A phenylalanine on one strand of Marinomonas piezotolerans ThiS, a thiamine biosynthesis protein, is the only aromatic residue in the site this nanobody was built against. Everything below about binding is a prediction drawn from modelled target–binder complexes, and nothing was measured.

Target sequence: MIRKLLQDHYSKPFSKEHAMQLSVNDELIQSEHNLLGDLIETVVPREQRVAVAVNQQIVPRSQWSKHVLKDNDRIDIFESIAGG

Starting nanobody: QVQLVESGGGLVQAGGSLRLSCAASGFTFSDLILAWYRQAPGKEREWVAAISSAGDSTRYADSVKGRFTISRDNAKNTVYLQMNSLKPEDTAVYYCNVFEFPTPYYERQYWGQGTQVTVSA

That phenylalanine is F78, which forms a greasy patch with the target's V50, A51 and I58, bordered by charged residues such as R49, R61 and D76. Numbering runs sequentially along each chain, not by an antibody scheme. All changes were to the binder, each made on the template, meaning the best design so far.

The first step made A50->F and S52->N in CDR2, where A50 had rested on the target's F78 and S52 on its S80. Applied to this binder, the pair was predicted to benefit binding, and it became the template. F50 reached the target's A51 and I58 as well as F78, while N52 added contact with F78 and a hydrogen bond to the S80 backbone, although binder S53 lost its bonds there. Fuller coverage of the greasy patch probably helped.

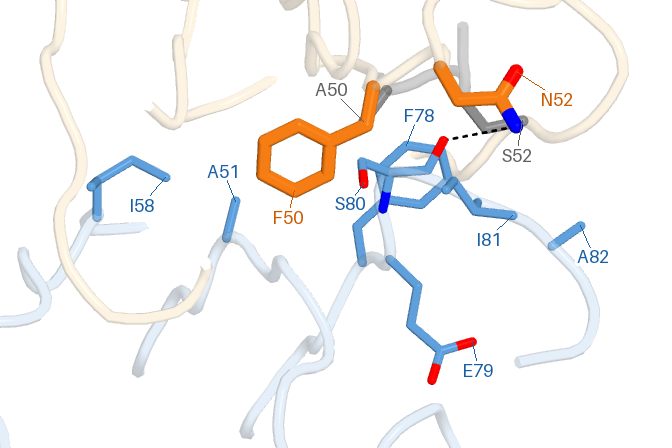
S52->N and A50->F near target A51, I58, F78 and S80, with old side chains gray, new ones orange and target residues blue. Throughout, dashed lines are the polar contacts of just the one model drawn; the discussion ignores those that don't recur across predictions.

Next came S30->D in CDR1, R59->K in CDR2 and Y106->H in CDR3. S30 had no steady contact, Y106 grazed the target's R61, and R59 touched its N25 and F78 and paired with D26 and D76, close to R74. The computed call was improved binding, so all three were kept. K59 held on to F78 and the D76 salt bridge but no longer approached R74. Relief from that like charge may have outweighed losing D26, since the other two positions hardly touched the target.

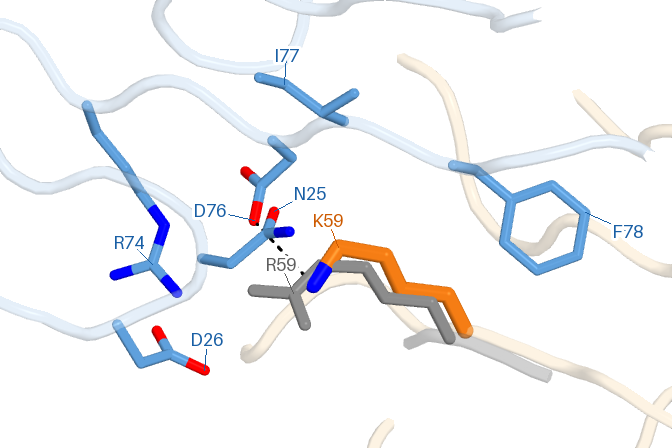
R59->K with target N25, D26, R74, D76 and F78.

The third step combined L32->I, F50->I and T103->I. F50 had covered the target's A51, I58 and F78, while L32 only brushed S80 and T103 brushed R49. In terms of predicted binding, this fell far behind the template. I50 touched F78 alone, suggesting that a shorter, branched side chain could not span the patch.

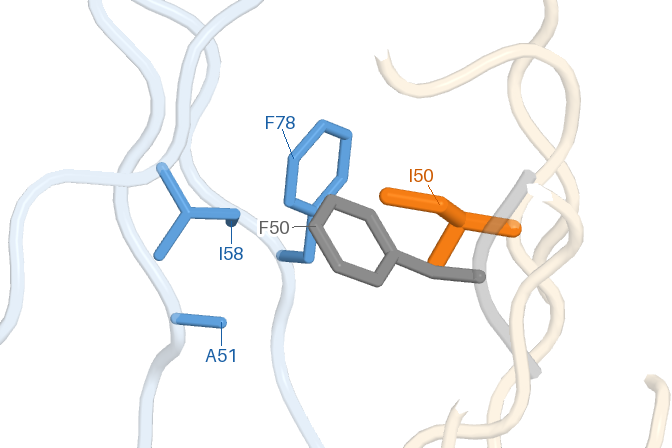
F50->I with target A51, I58 and F78.

Then came F29->S in CDR1, with F99->I, T103->R and R108->T in CDR3. Only F99 had made steady contact, against the target's A51 and I58. Predicted binding went up, and this became the template. I99 kept A51, and the other three had no steady partner. The target's I58 lost binder residues 50 and 99 but gained framework W111, and binder F101 picked up V50. These shifts do not clearly explain the gain.

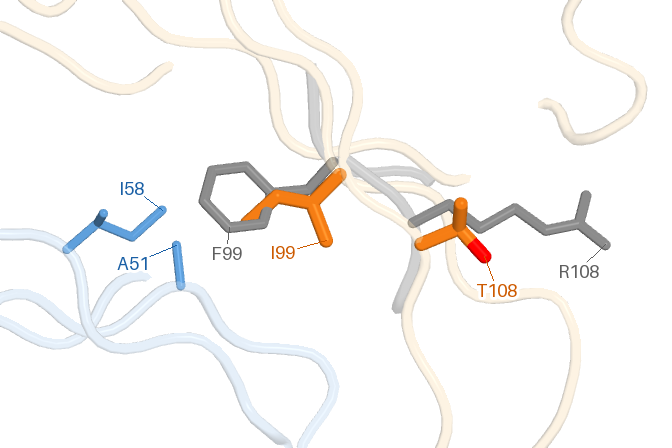
F99->I and R108->T with target A51 and I58.

The fifth step tried I33->S, T58->P and I99->Y. I33, in CDR1, had nestled among the target's V50, A51, F78, E79 and S80, while T58 skimmed F78 and I99 touched A51. The set was predicted to be very detrimental to binding, and no reliable complex emerged. Serine may have left a hole in the hydrophobic center, though the proline or the bulky tyrosine could also have been responsible.

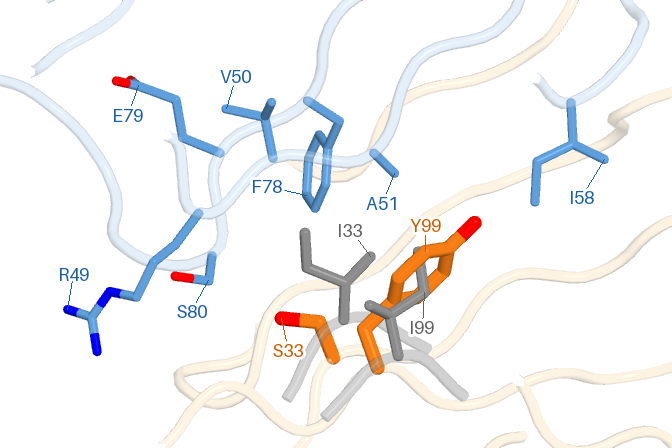
I33->S and I99->Y, laid onto the earlier design's pose, with target V50, A51, I58 and F78.

D56->L, Y105->T, H106->Q and E107->W followed. In CDR3, Y105 had lain against the target's R46, E47 and R61 and hydrogen-bonded to the R46 backbone, and E107 had bonded to the R61 backbone. D56 and H106 were marginal. The modelled verdict was much weaker binding than the template's. T105 kept only its backbone bond to R61, and W107 leaned on P60 and R61 without a hydrogen bond. Losing the tyrosine's broad face and both bonds to the target backbone plausibly did the damage.

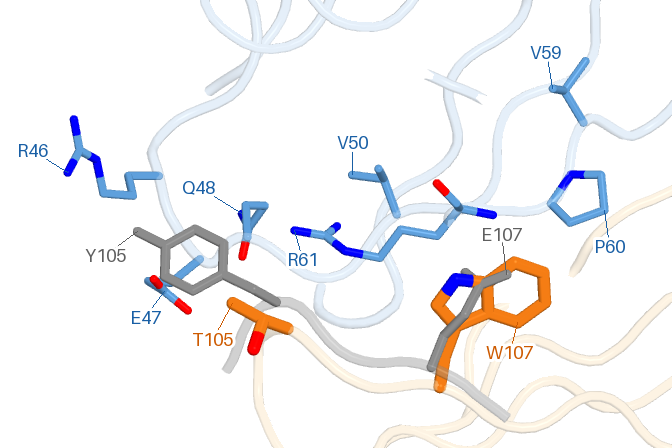
Y105->T and E107->W with target R46, E47, P60 and R61.

The seventh step made D31->T, L32->F and F50->Y. D31 had formed a salt bridge with the target's R49 and a hydrogen bond with S80, L32 had barely reached S80, and F50 had sat on A51 and F78. For predicted binding, it was a large move backward. T31 still hydrogen-bonded to R49 but offered no charge, and Y50 lost A51. The missing ion pair and a hydroxyl in a greasy spot were both possible causes.

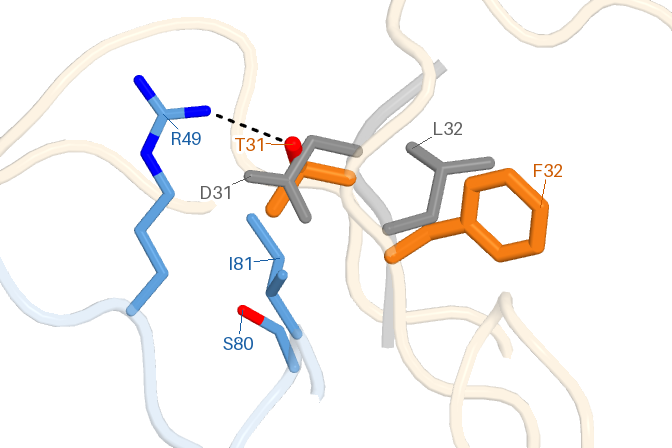
D31->T and L32->F with target R49 and S80.

Next were L32->Q, I33->Y, F50->I and S57->N. The old residues at 33, 50 and 57 had all touched the target's F78, with L32 on the fringe. Expected binding dropped sharply, and the binder found no dependable placement. Enlarging position 33 while shrinking 50 probably spoiled the fit around F78.

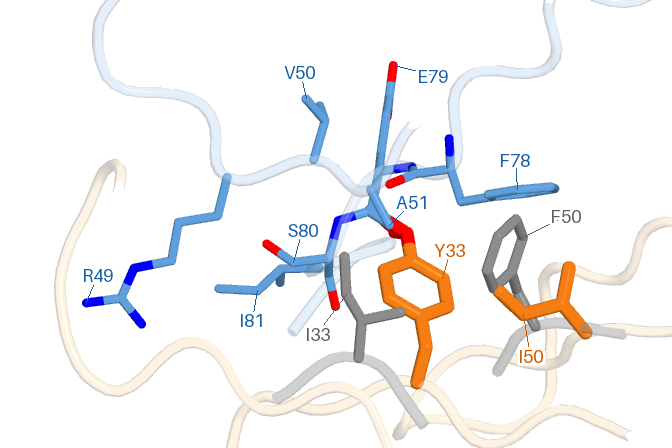
I33->Y and F50->I with target V50, A51, F78 and S80.

The ninth step changed CDR3 with N97->M, F101->G and Y105->E. N97 had grazed the target's I58, F101 had covered R49, V50 and S80, and Y105 had spanned R46, E47 and R61. Applied to the template, these were predicted to harm binding severely, leaving the pose uncertain. Removing two rings probably stripped away much of the loop's contact surface.

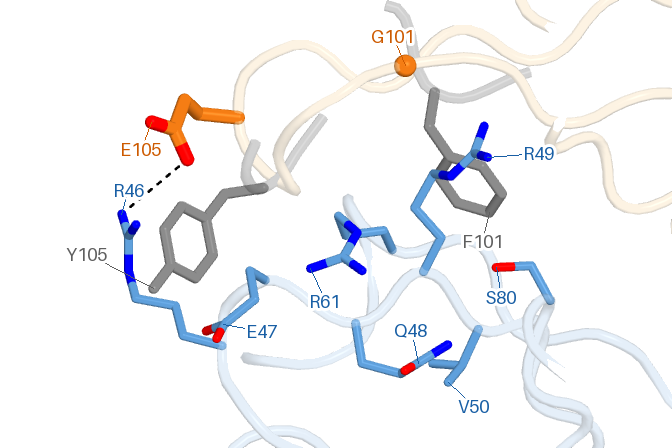
Y105->E and F101->G with target R46, E47, R49, V50 and R61.

Then came I33->R, K59->R, F101->L and Y105->R. These replaced the central isoleucine, the lysine paired with the target's D76, and the same two CDR3 rings. The computed call was greatly weakened binding, with no trustworthy complex. Arginine at 33 would have put a charge into the greasy patch, and at 105 it would have faced the target's R46 and R61, so either may have contributed.

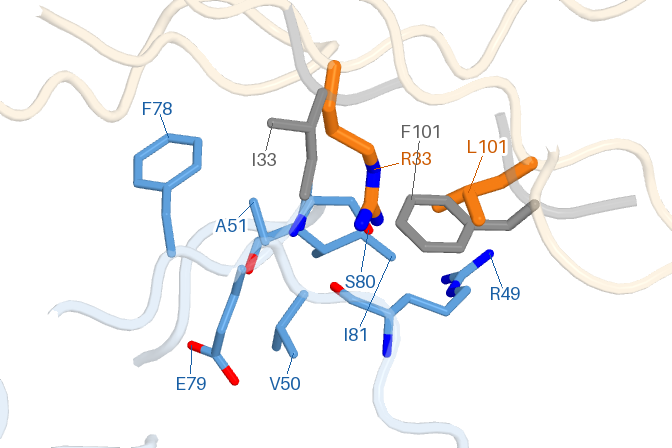
I33->R and F101->L, laid onto the earlier design's pose, with target R49, V50, A51 and F78.

The eleventh step combined K59->R, I99->F, P104->D and Y105->E. K59 had touched the target's D76 and F78, I99 its A51, and Y105 its R46, E47 and R61, while P104 had no steady partner. In predicted binding, the variant ended far below the template. R59 regained D26 and F99 regained I58, but E105 merely brushed R49. The tyrosine's lost contacts were the likeliest cost, though removing the proline may also have loosened the loop.

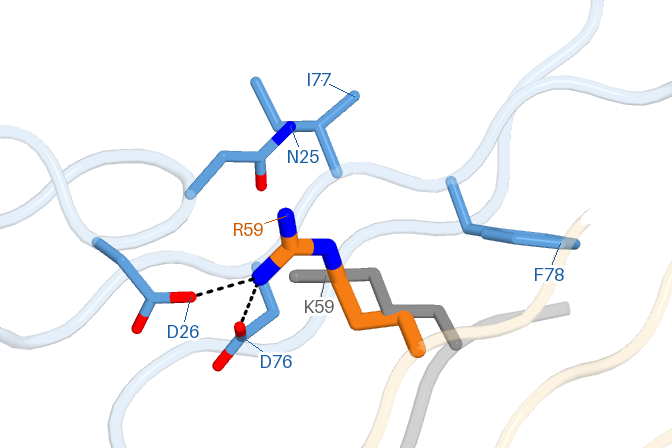
K59->R with target N25, D26, D76 and F78.

F50->A, R103->T and H106->D came next. F50 had bridged the target's A51 and F78, R103 had no steady contact, and H106 skimmed R61. Modelled binding went down, though not drastically. A50 touched only F78, while binder F101 lost V50 and Y105 lost R61. The result fit the idea that a ring at 50 helped seat the binder.

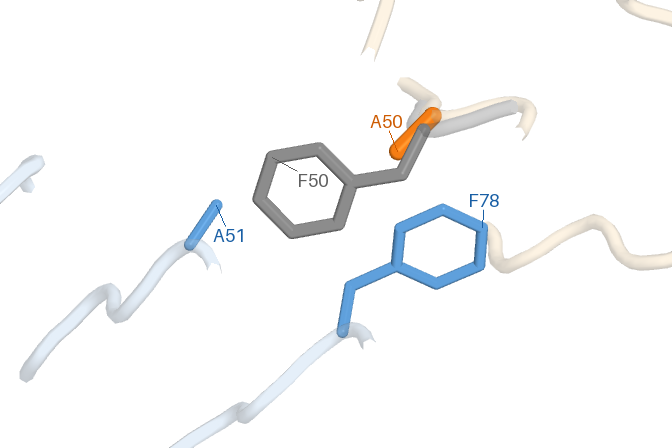
F50->A with target A51 and F78.

The thirteenth step tried I33->Y, T58->M, K59->Y and Q109->I. I33 had filled the center and K59 had paired with the target's D76, while T58 and Q109 made only glancing contact. The combination was predicted to be highly unfavorable for binding, and it gave no convincing pose. Crowding at 33 and the loss of the positive charge at 59 were both plausible reasons.

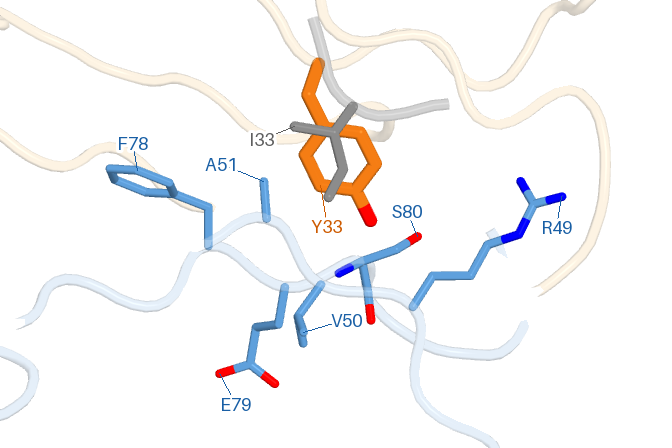
I33->Y with target V50, A51, F78, E79 and S80.

I33->T and Y105->E were then paired, replacing one residue that lay on the target's V50, A51 and F78 and another that lay on R46, E47 and R61. The prediction was far weaker binding, with no settled placement. Because an earlier variant with E105 had still docked, even the modest move to a smaller, polar threonine at 33 may have mattered.

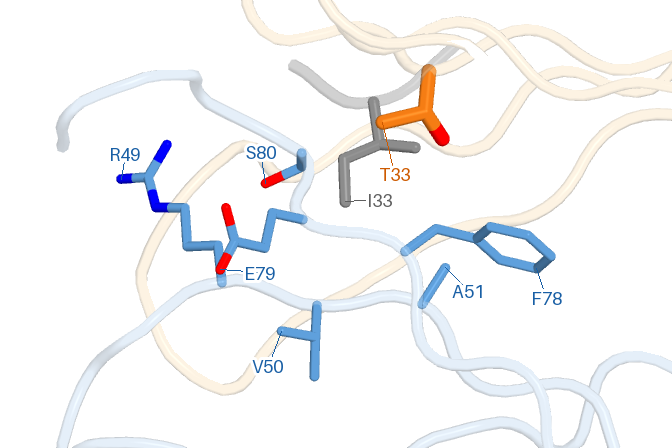
I33->T with target V50, A51, F78, E79 and S80.

The fifteenth step made D31->N, K59->R and E107->Y. D31 had paired with the target's R49, K59 with D76, and E107 had bonded to the R61 backbone. In terms of computed binding, this was a major loss. N31 touched R49 without a salt bridge, Y107 only skimmed the stretch from I58 to R61, and R59 regained D26 but sat near R74. Removing two acids beside target arginines probably hurt, and binder I33 also slipped off V50 and A51.

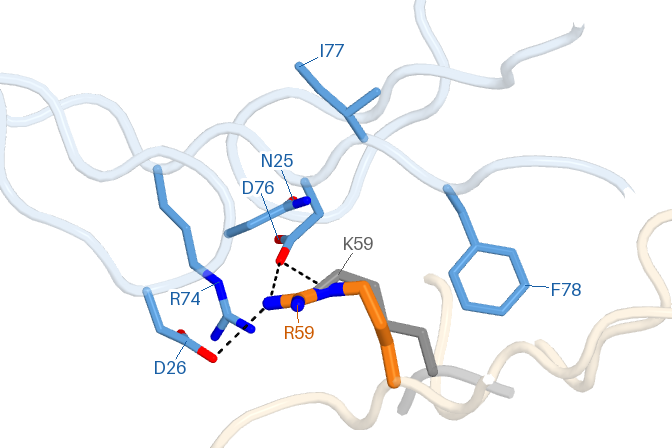
K59->R with target N25, D26, R74, D76 and F78.

Another step combined F50->A, D56->E, K59->R and Y105->Q. F50 had covered the target's A51 and F78, D56 had grazed A82, K59 had paired with D76, and Y105 had spanned R46, E47 and R61. Predicted binding fell steeply. A50 lost A51, Q105 kept only R61, and R59 again approached R74. Binder N52 and S57 also came off F78, so the loss was probably shared among several weakened contacts.

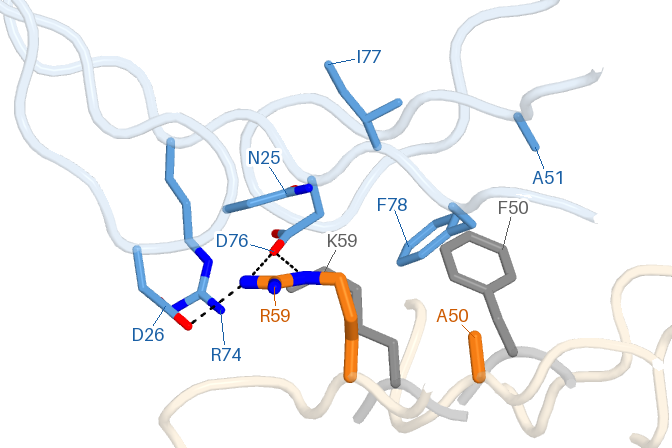
K59->R and F50->A with target D26, A51, R74, D76 and F78.

The best design was the template from the fourth step, carrying F29->S, S30->D, A50->F, S52->N, R59->K, F99->I, T103->R, Y106->H and R108->T. Its modelled interface was confident, and it was predicted to bind far better than the start.

Final sequence: QVQLVESGGGLVQAGGSLRLSCAASGFTSDDLILAWYRQAPGKEREWVAFINSAGDSTKYADSVKGRFTISRDNAKNTVYLQMNSLKPEDTAVYYCNVIEFPRPYHETQYWGQGTQVTVSA

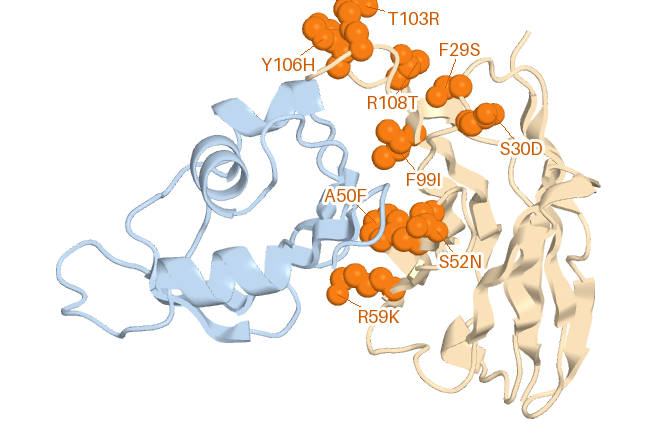
The whole final complex, with the target pale blue, the binder pale orange and side chains that differ from the start as orange spheres.

Since changes always came in groups, the lessons for single positions are inferences. The predictions favor a closely fitted hydrophobic center, with binder I33 and F50 over the target's A51 and F78, I99 beside A51, and F101 across R49, V50 and S80. Around it they favor an acid at 31 for the target's R49, asparagine at 52 beside F78 and S80, lysine at 59 for D76, tyrosine at 105 along R46, E47 and R61, and glutamate at 107 by R61. They disfavor polar or oversized residues at 33, a smaller side chain or an added hydroxyl at 50, arginine at 59, and losing the CDR3 rings at 101 and 105 or the acids at 31 and 107.